# Reshaping a nanobody against a STAS/SEC14 domain protein

The surface this nanobody covers consists of a strand near the target's N-terminus, the loop that follows it and one face of a helix. The target is a STAS/SEC14 domain-containing protein from Flavobacteriaceae.

Target sequence: MEKVYSLNFGNLIFYENYVVSIVNEGVEFKKEENDVLLQIARKHFGNIPYGFISYRMYSYSVDPMVYKESSQEENIKAIAIVSSKEVNNLSFEIEKLFFSKELQHFEQLDEAVNWIKNILDSYRPKKAI

Starting nanobody: QVQLVESGGGSVQAGGSLRLSCAASGTVSNIYDIGWFRQAPGKEREGVAALSTGSGSTYYADSVKGRFTVSLDNAKNTVYLQMNSLKPEDTALYYCAASLADVLDDWEPEEIDYWGQGTQVTVSA

Structure prediction before any mutation:
Amino acid sequence: MEKVYSLNFGNLIFYENYVVSIVNEGVEFKKEENDVLLQIARKHFGNIPYGFISYRMYSYSVDPMVYKESSQEENIKAIAIVSSKEVNNLSFEIEKLFFSKELQHFEQLDEAVNWIKNILDSYRPKKAI
Amino acid sequence: QVQLVESGGGSVQAGGSLRLSCAASGTVSNIYDIGWFRQAPGKEREGVAALSTGSGSTYYADSVKGRFTVSLDNAKNTVYLQMNSLKPEDTALYYCAASLADVLDDWEPEEIDYWGQGTQVTVSA
Repeated sequence: MEKVYSLNFGNLIFYENYVVSIVNEGVEFKKEENDVLLQIARKHFGNIPYGFISYRMYSYSVDPMVYKESSQEENIKAIAIVSSKEVNNLSFEIEKLFFSKELQHFEQLDEAVNWIKNILDSYRPKKAI
Repeated sequence: QVQLVESGGGSVQAGGSLRLSCAASGTVSNIYDIGWFRQAPGKEREGVAALSTGSGSTYYADSVKGRFTVSLDNAKNTVYLQMNSLKPEDTALYYCAASLADVLDDWEPEEIDYWGQGTQVTVSA
């Protein structure tokens, strides 16, 4: 079942092996906000490999240094960014440089979900004999 | 990191009153809900009262409704529990607790991100 967390700066929507974040209009998304997301995600997923989708429905700023920290999360296997062309994504190229794992931009949420699921398939447990 | 420090516990006769305080420090702007749990000897830790720091909405356990009041002083980052008409059944270690998410409809230990060390309340017959 999906679980929704309402935070001071946005909402997190948890699925089986990925989480969708929707950050509020006008937020400055920096280390402190990212620490909250990571803390909640660790509590929810435990040791399960997961993907993270930043669904940018609203205008807010992101300090790309947060992706350096997110790269240290063993269980985050990929980050997808979903935004329309109206949201200026010049920072996406900079964000990509800071994240050492899979990071990709999409215009549609379903594209991001499919991409995340394909990456996560490589981390499925081995079948028993 | 958030640190929570309780004070105001003590001993009182049944029918008496106590006011608990919890000072929050650190990255307190990320706290969504803050409030109180208690644990009597041999029992599970249970939710007592809580409030949302933004909206001021409150939660009270049925056993304390009408007797306990939770309040917040934003200027001091301090949450209070005013406990009136105390009963021996209220005897417990009282914990301050904070969540980074809106959990007021589900004020349970699993939803808590930060805990204080607790303050003892003892109510004698």

All structures and verdicts on binding here come from computation, and none from experiment. Numbering runs sequentially along each chain, not by an antibody scheme. Each variant is built on and compared with the incumbent, the best design so far.

## Ala101Val

What does a larger, branched side chain do at this CDR3 position?

Result: The variant ranks about the same and is not kept. Ala101 rests against target Tyr5, while valine also reaches target Leu7 and Ile40, and binder Glu110 gains a backbone hydrogen bond to target Lys43. The added contacts bring no evident benefit.

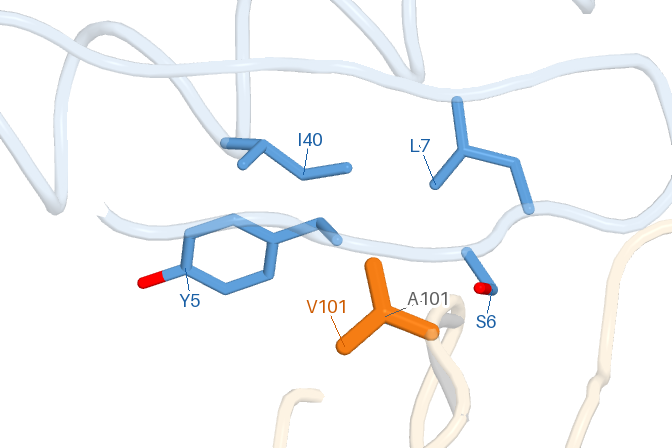
Ala101Val beside target Tyr5, Ser6, Leu7 and Ile40, with the old side chain gray, the new one orange and target residues blue. These views use one predicted model apiece and draw its polar contacts as dashes; the discussion ignores those that don't recur across predictions.

## Tyr32Trp/Tyr114Lys

How does the design fare with tryptophan in CDR1 and lysine in CDR3?

Result: Predicted affinity falls. Tyr32 lies against target Ser6, Leu7 and Asn8, and Tyr114 hydrogen-bonds to target Gln39. With both replaced, the nanobody cannot be placed reliably, and either swap could be responsible.

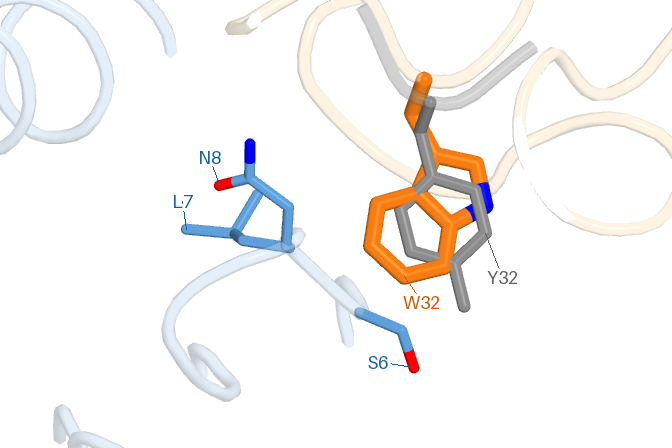
Tyr32Trp with target Ser6, Leu7 and Asn8.

## Tyr32Trp

What does the tryptophan do alone?

Result: This variant also ranks worse. Tyrosine's fit against target Ser6, Leu7 and Asn8 gives way to an uncertain binding mode, perhaps because the larger ring is hard to accommodate where the strand meets the loop.

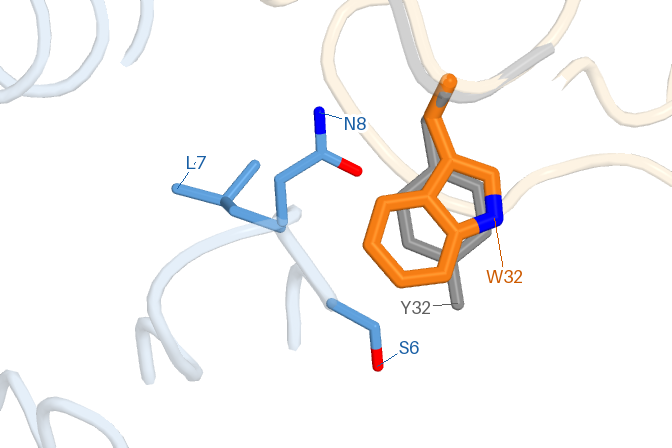
Tyr32Trp near target Ser6, Leu7 and Asn8.

## Ile31Leu/Tyr114Arg

What follows from leucine in CDR1 and arginine in CDR3?

Result: The pair ranks worse. In the incumbent, Ile31 makes a backbone hydrogen bond to target Asn8 and Tyr114 bonds to target Gln39. The variant has no dependable placement, and the two effects cannot be separated.

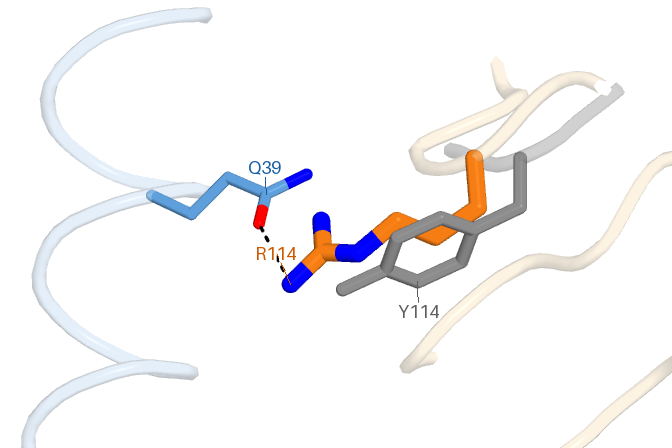
Tyr114Arg with target Gln39.

## Leu100Met

How does methionine compare with leucine in CDR3?

Result: Predicted affinity falls. Leu100 sits against Val36 of the target helix, whereas methionine leaves the complex poorly defined. Both are hydrophobic, so leucine's branched, less flexible shape may be what counts.

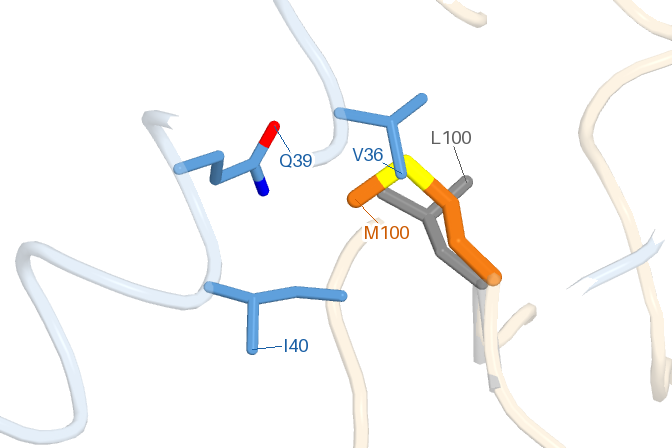
Leu100Met beside target Val36, Gln39 and Ile40.

## Thr27Arg/Asn30Phe

What happens when CDR1 receives a positive charge and an aromatic ring?

Result: Predicted affinity rises sharply, and this becomes the incumbent. Arg27 keeps threonine's contact with target Glu32 and adds a salt bridge to target Asp35, though it lies near the like-charged target Lys31. Phe30 gives up asparagine's hydrogen bond to target Glu32 but nestles among target Phe9, Glu32, Glu33 and Val36. Binder Ile31 loses its backbone bond to target Asn8. Charge pairing and broader packing may both contribute.

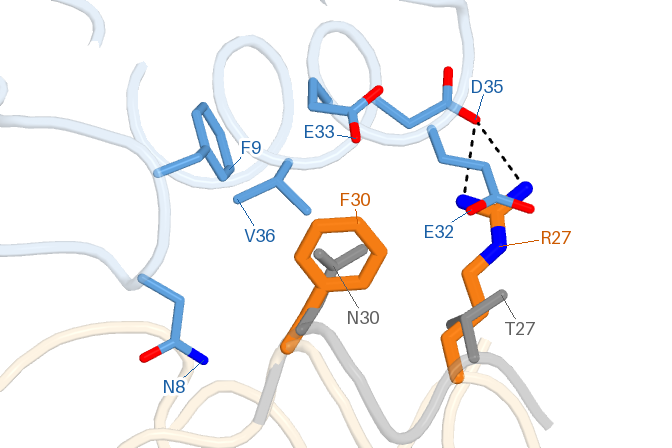
Asn30Phe and Thr27Arg with target Asn8, Phe9, Glu32, Glu33, Asp35 and Val36.

## Phe30Gly

What if binder position 30 has no side chain?

Result: The design ranks far worse. Glycine cannot supply the ring's packing against target Phe9, Glu32, Glu33 and Val36, and no reliable complex emerges. Extra loop flexibility may add to the cost.

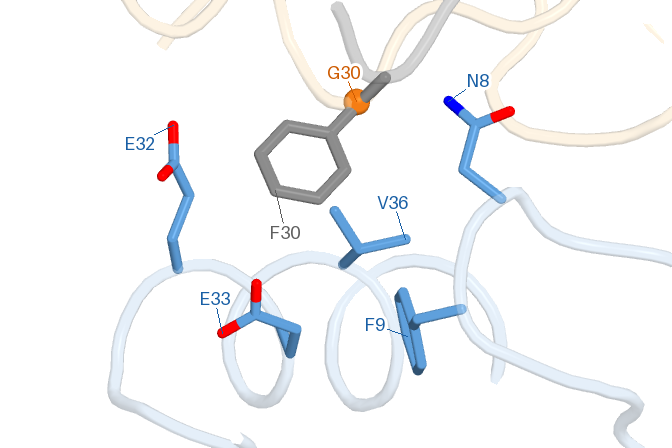
Phe30Gly with target Asn8, Phe9, Glu32, Glu33 and Val36.

## Ser29Arg/Phe30Asn

How does a second CDR1 arginine fare alongside the original asparagine?

Result: Predicted affinity falls. Arg29 keeps serine's backbone bond to target Asn8 and forms salt bridges with target Glu32 and Glu33. Asn30 touches target Phe9 and Val36 and hydrogen-bonds to target Glu32, while binder Ile31 regains its backbone bond. These polar gains apparently fail to offset losing the ring.

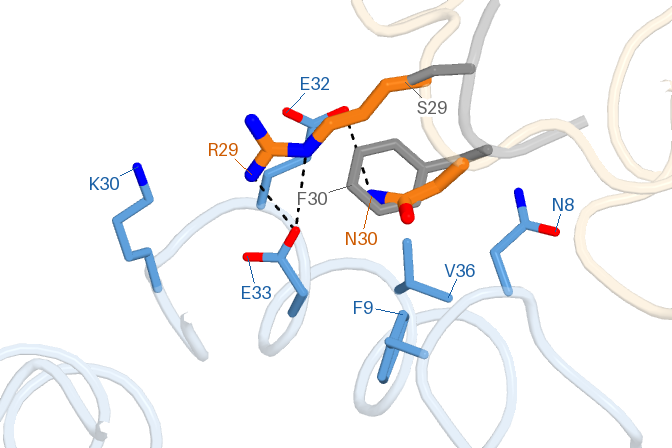
Phe30Asn and Ser29Arg with target Asn8, Phe9, Lys30, Glu32, Glu33 and Val36.

## Asp106Glu

What does lengthening this CDR3 acid do?

Result: The ranking hardly moves, and the incumbent stays. Neither side chain holds a lasting contact with the target, which probably explains the indifference.

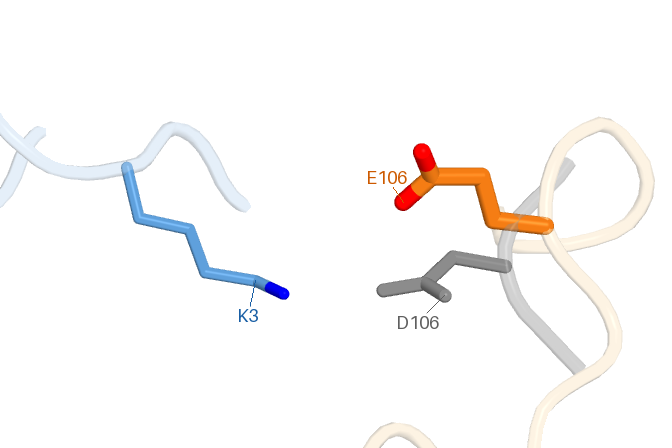
Asp106Glu with target Lys3.

## Asp102Pro/Asp113Ser

What if two CDR3 aspartates become proline and serine?

Result: Predicted affinity falls steeply, and the binding mode becomes uncertain. Asp102 pairs backbone to backbone with target Ser6, and Asp113 forms a salt bridge with target Lys43. Proline restricts the backbone and lacks an amide hydrogen, so it may disrupt that pairing, but serine also removes a charge.

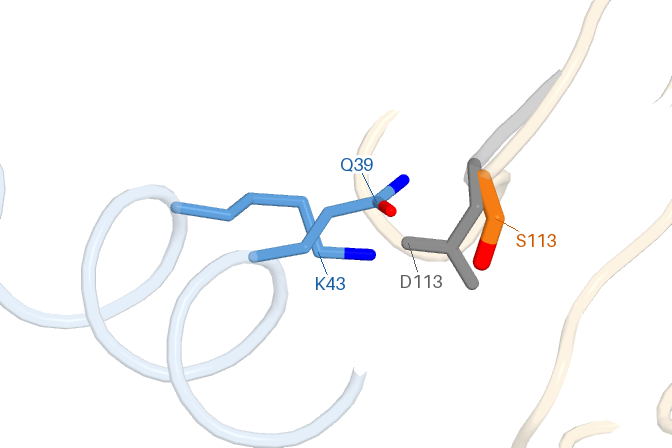
Asp113Ser with target Gln39 and Lys43, the variant laid onto the earlier design's pose.

## Glu111Met

How does an uncharged side chain fare at this CDR3 position?

Result: Predicted affinity holds about level, and the swap is not kept. The salt bridge to target Lys3 disappears, and methionine only grazes target Lys3, Tyr5 and Lys43. That bridge seems dispensable.

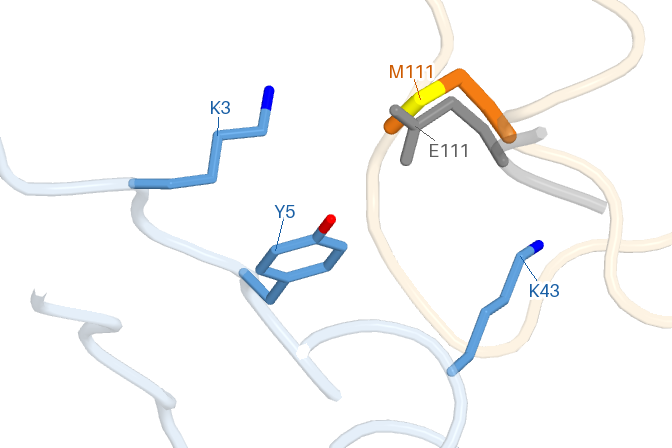
Glu111Met near target Lys3, Tyr5 and Lys43.

## Arg27Ser/Glu111Arg

What happens when CDR1 gives up an arginine and CDR3 receives one?

Result: The variant ranks worse. Arg27's contacts with target Glu32 and Asp35 vanish, as does Glu111's bridge to target Lys3, and neither replacement engages the target steadily. Since methionine is tolerated at 111, losing Arg27 is a plausible cause, though the charge reversal could also hurt.

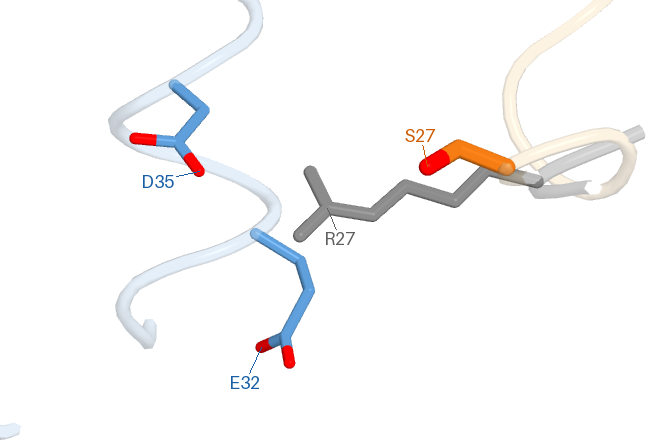
Arg27Ser with target Glu32 and Asp35.

## Arg27Thr/Phe30Leu

How does CDR1 fare with its original threonine and a leucine at 30?

Result: It ranks far worse. The incumbent's bridge to target Asp35 and ring packing around target Phe9 and Val36 give way to an ill-defined complex. Leucine may be a poor substitute for a flat ring, but its effect is not isolated.

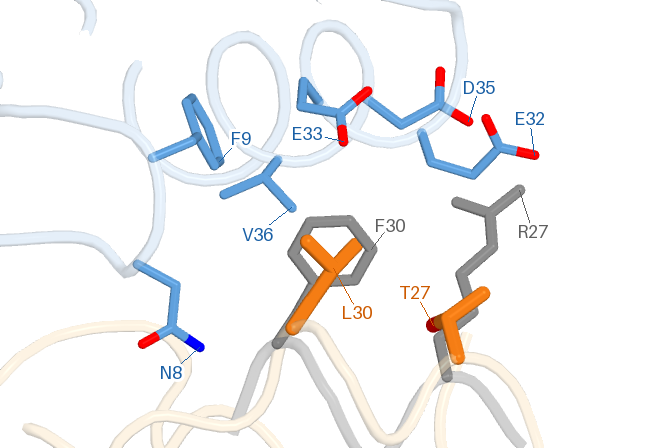
Phe30Leu and Arg27Thr with target Asn8, Phe9, Glu32, Glu33, Asp35 and Val36.

## Asp106Asn/Ile112Ser

What do two neutral, polar residues do in CDR3?

Result: Predicted affinity is essentially unchanged, so neither is carried forward. Binder position 106 still has no stable partner. Ile112 only brushes target Lys43, and Ser112 makes a backbone hydrogen bond to it without apparent advantage.

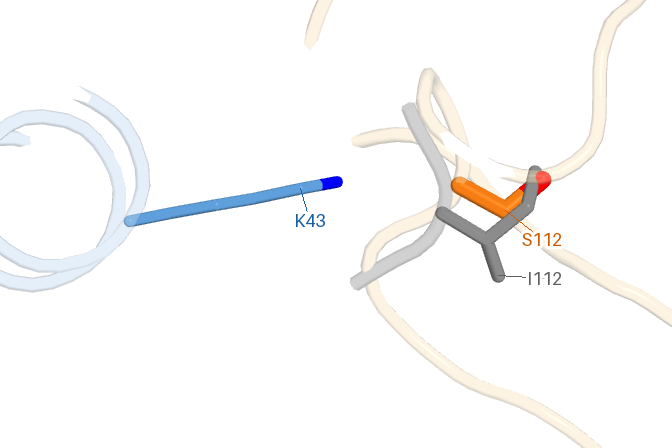
Ile112Ser with target Lys43.

## Ser29Arg

What does this arginine do with binder Phe30 left in place?

Result: Predicted affinity rises, giving a new incumbent. The backbone bond to target Asn8 persists, and arginine adds salt bridges to target Glu32 and Glu33, probably complementing this acidic end of the helix. The setback of Ser29Arg/Phe30Asn therefore traces to Phe30Asn.

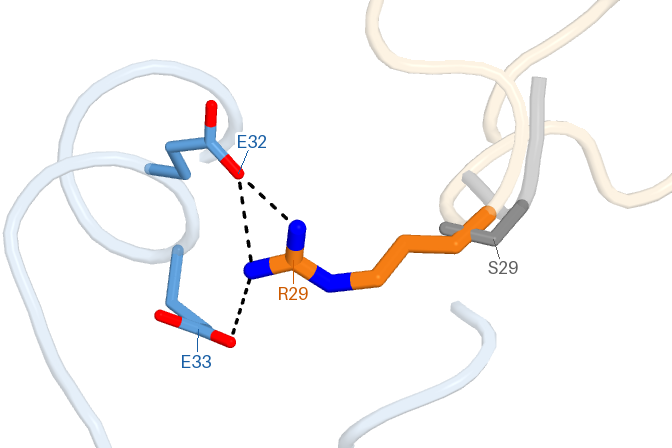
Ser29Arg with target Glu32 and Glu33.

## Phe30Val

How does a small hydrophobic side chain compare with the ring?

Result: Predicted affinity falls a long way. Valine still touches target Glu32 and Val36 but no longer reaches target Phe9 or Glu33, and binder Arg27 loses its packing against target Asp35. The site appears to need size and shape as well as hydrophobicity.

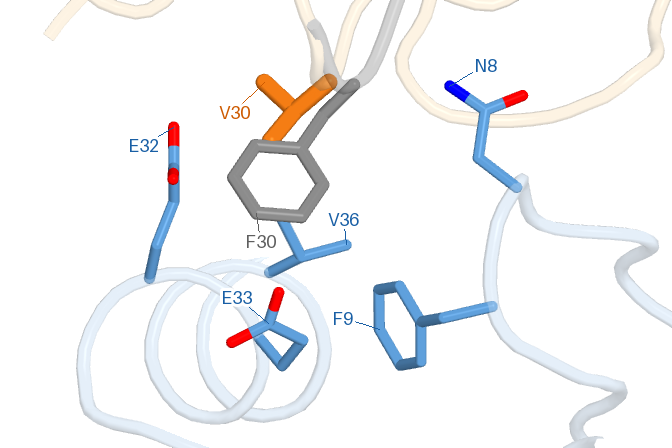
Phe30Val with target Asn8, Phe9, Glu32, Glu33 and Val36.

## Gly54Asn/Asp113Asn

What comes of placing asparagine in both CDR2 and CDR3?

Result: The variant ranks better and takes over as incumbent. Where Gly54 has no steady contact, Asn54 hydrogen-bonds to target Asn8. Asn113 trades the salt bridge with target Lys43 for glancing contact with it and target Gln39, while binder Glu111 gains a hydrogen bond to target Tyr5. The new bonds may explain the gain, but neither swap can be credited alone.

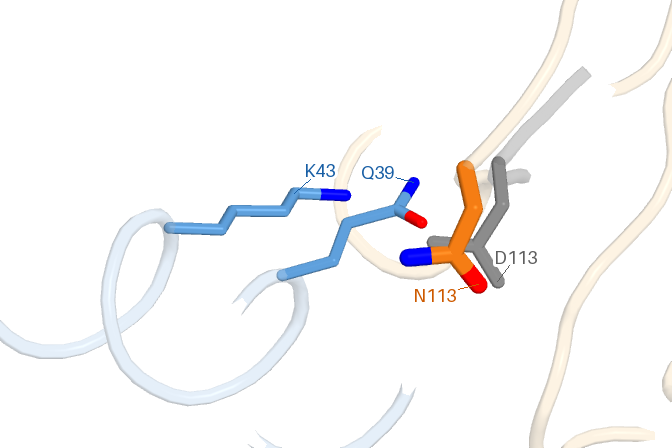
Asp113Asn with target Gln39 and Lys43.

## Phe30Tyr/Tyr114Ile

What if CDR1 gains a tyrosine while CDR3 exchanges one for isoleucine?

Result: The design ranks worse. Tyr30 preserves the ring's contacts, adding packing against target Asn8 and a hydrogen bond to target Glu33. Ile114 loses the hydrogen bond to target Gln39 and scarcely reaches it, though binder Leu100 now packs there. Binder Tyr32 loses contact with target Ser6, and binder Glu110 its backbone bond to target Lys43. Removing Tyr114 may be the cost, but the added hydroxyl cannot be excluded.

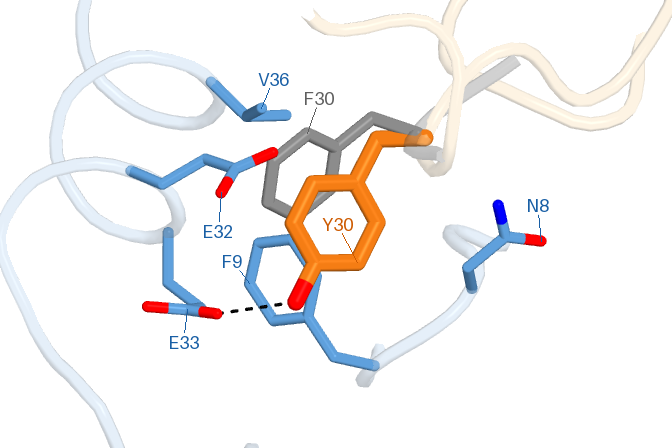
Phe30Tyr with target Asn8, Phe9, Glu32, Glu33 and Val36.

## Thr27Arg/Ser29Arg/Asn30Phe/Gly54Asn/Asp113Asn

These swaps make up the best design overall, which ranks far better than the start and has a confidently predicted interface.

Final nanobody: QVQLVESGGGSVQAGGSLRLSCAASGRVRFIYDIGWFRQAPGKEREGVAALSTNSGSTYYADSVKGRFTVSLDNAKNTVYLQMNSLKPEDTALYYCAASLADVLDDWEPEEINYWGQGTQVTVSA

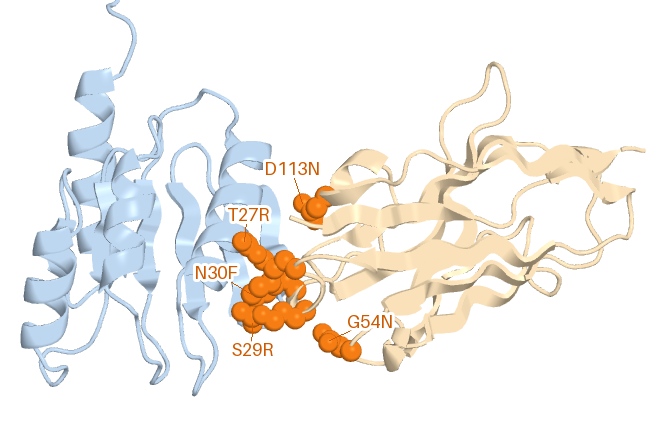
The whole final complex, with the target pale blue, the binder pale orange and side chains that differ from the start as orange spheres.

## What this target wants from a binder

The predictions favor phenylalanine at binder position 30, set between target Phe9 and the helix, with arginine at 29 facing target Glu32 and Glu33. Binder Arg27, which reaches target Asp35, and Asn54, which bonds to target Asn8, also look useful, although they and Asn113 arrive only in paired swaps.

They also favor keeping binder Tyr32 against the strand and loop and Leu100 against target Val36 and Ile40. With less certainty, they support the backbone pairing of binder Asp102 with target Ser6 and the hydrogen bond from binder Tyr114 to target Gln39.

The binder swaps to avoid are glycine, valine or asparagine at 30, tryptophan at 32 and methionine at 100. Proline at 102 and replacements of Tyr114 are suspect, having appeared only in pairs that rank worse. Binder positions 101, 106, 111 and 112 tolerate some change, and salt bridges to target Lys3 and Lys43 seem to matter less for predicted affinity than the fit of CDR1 against the acidic end of the helix.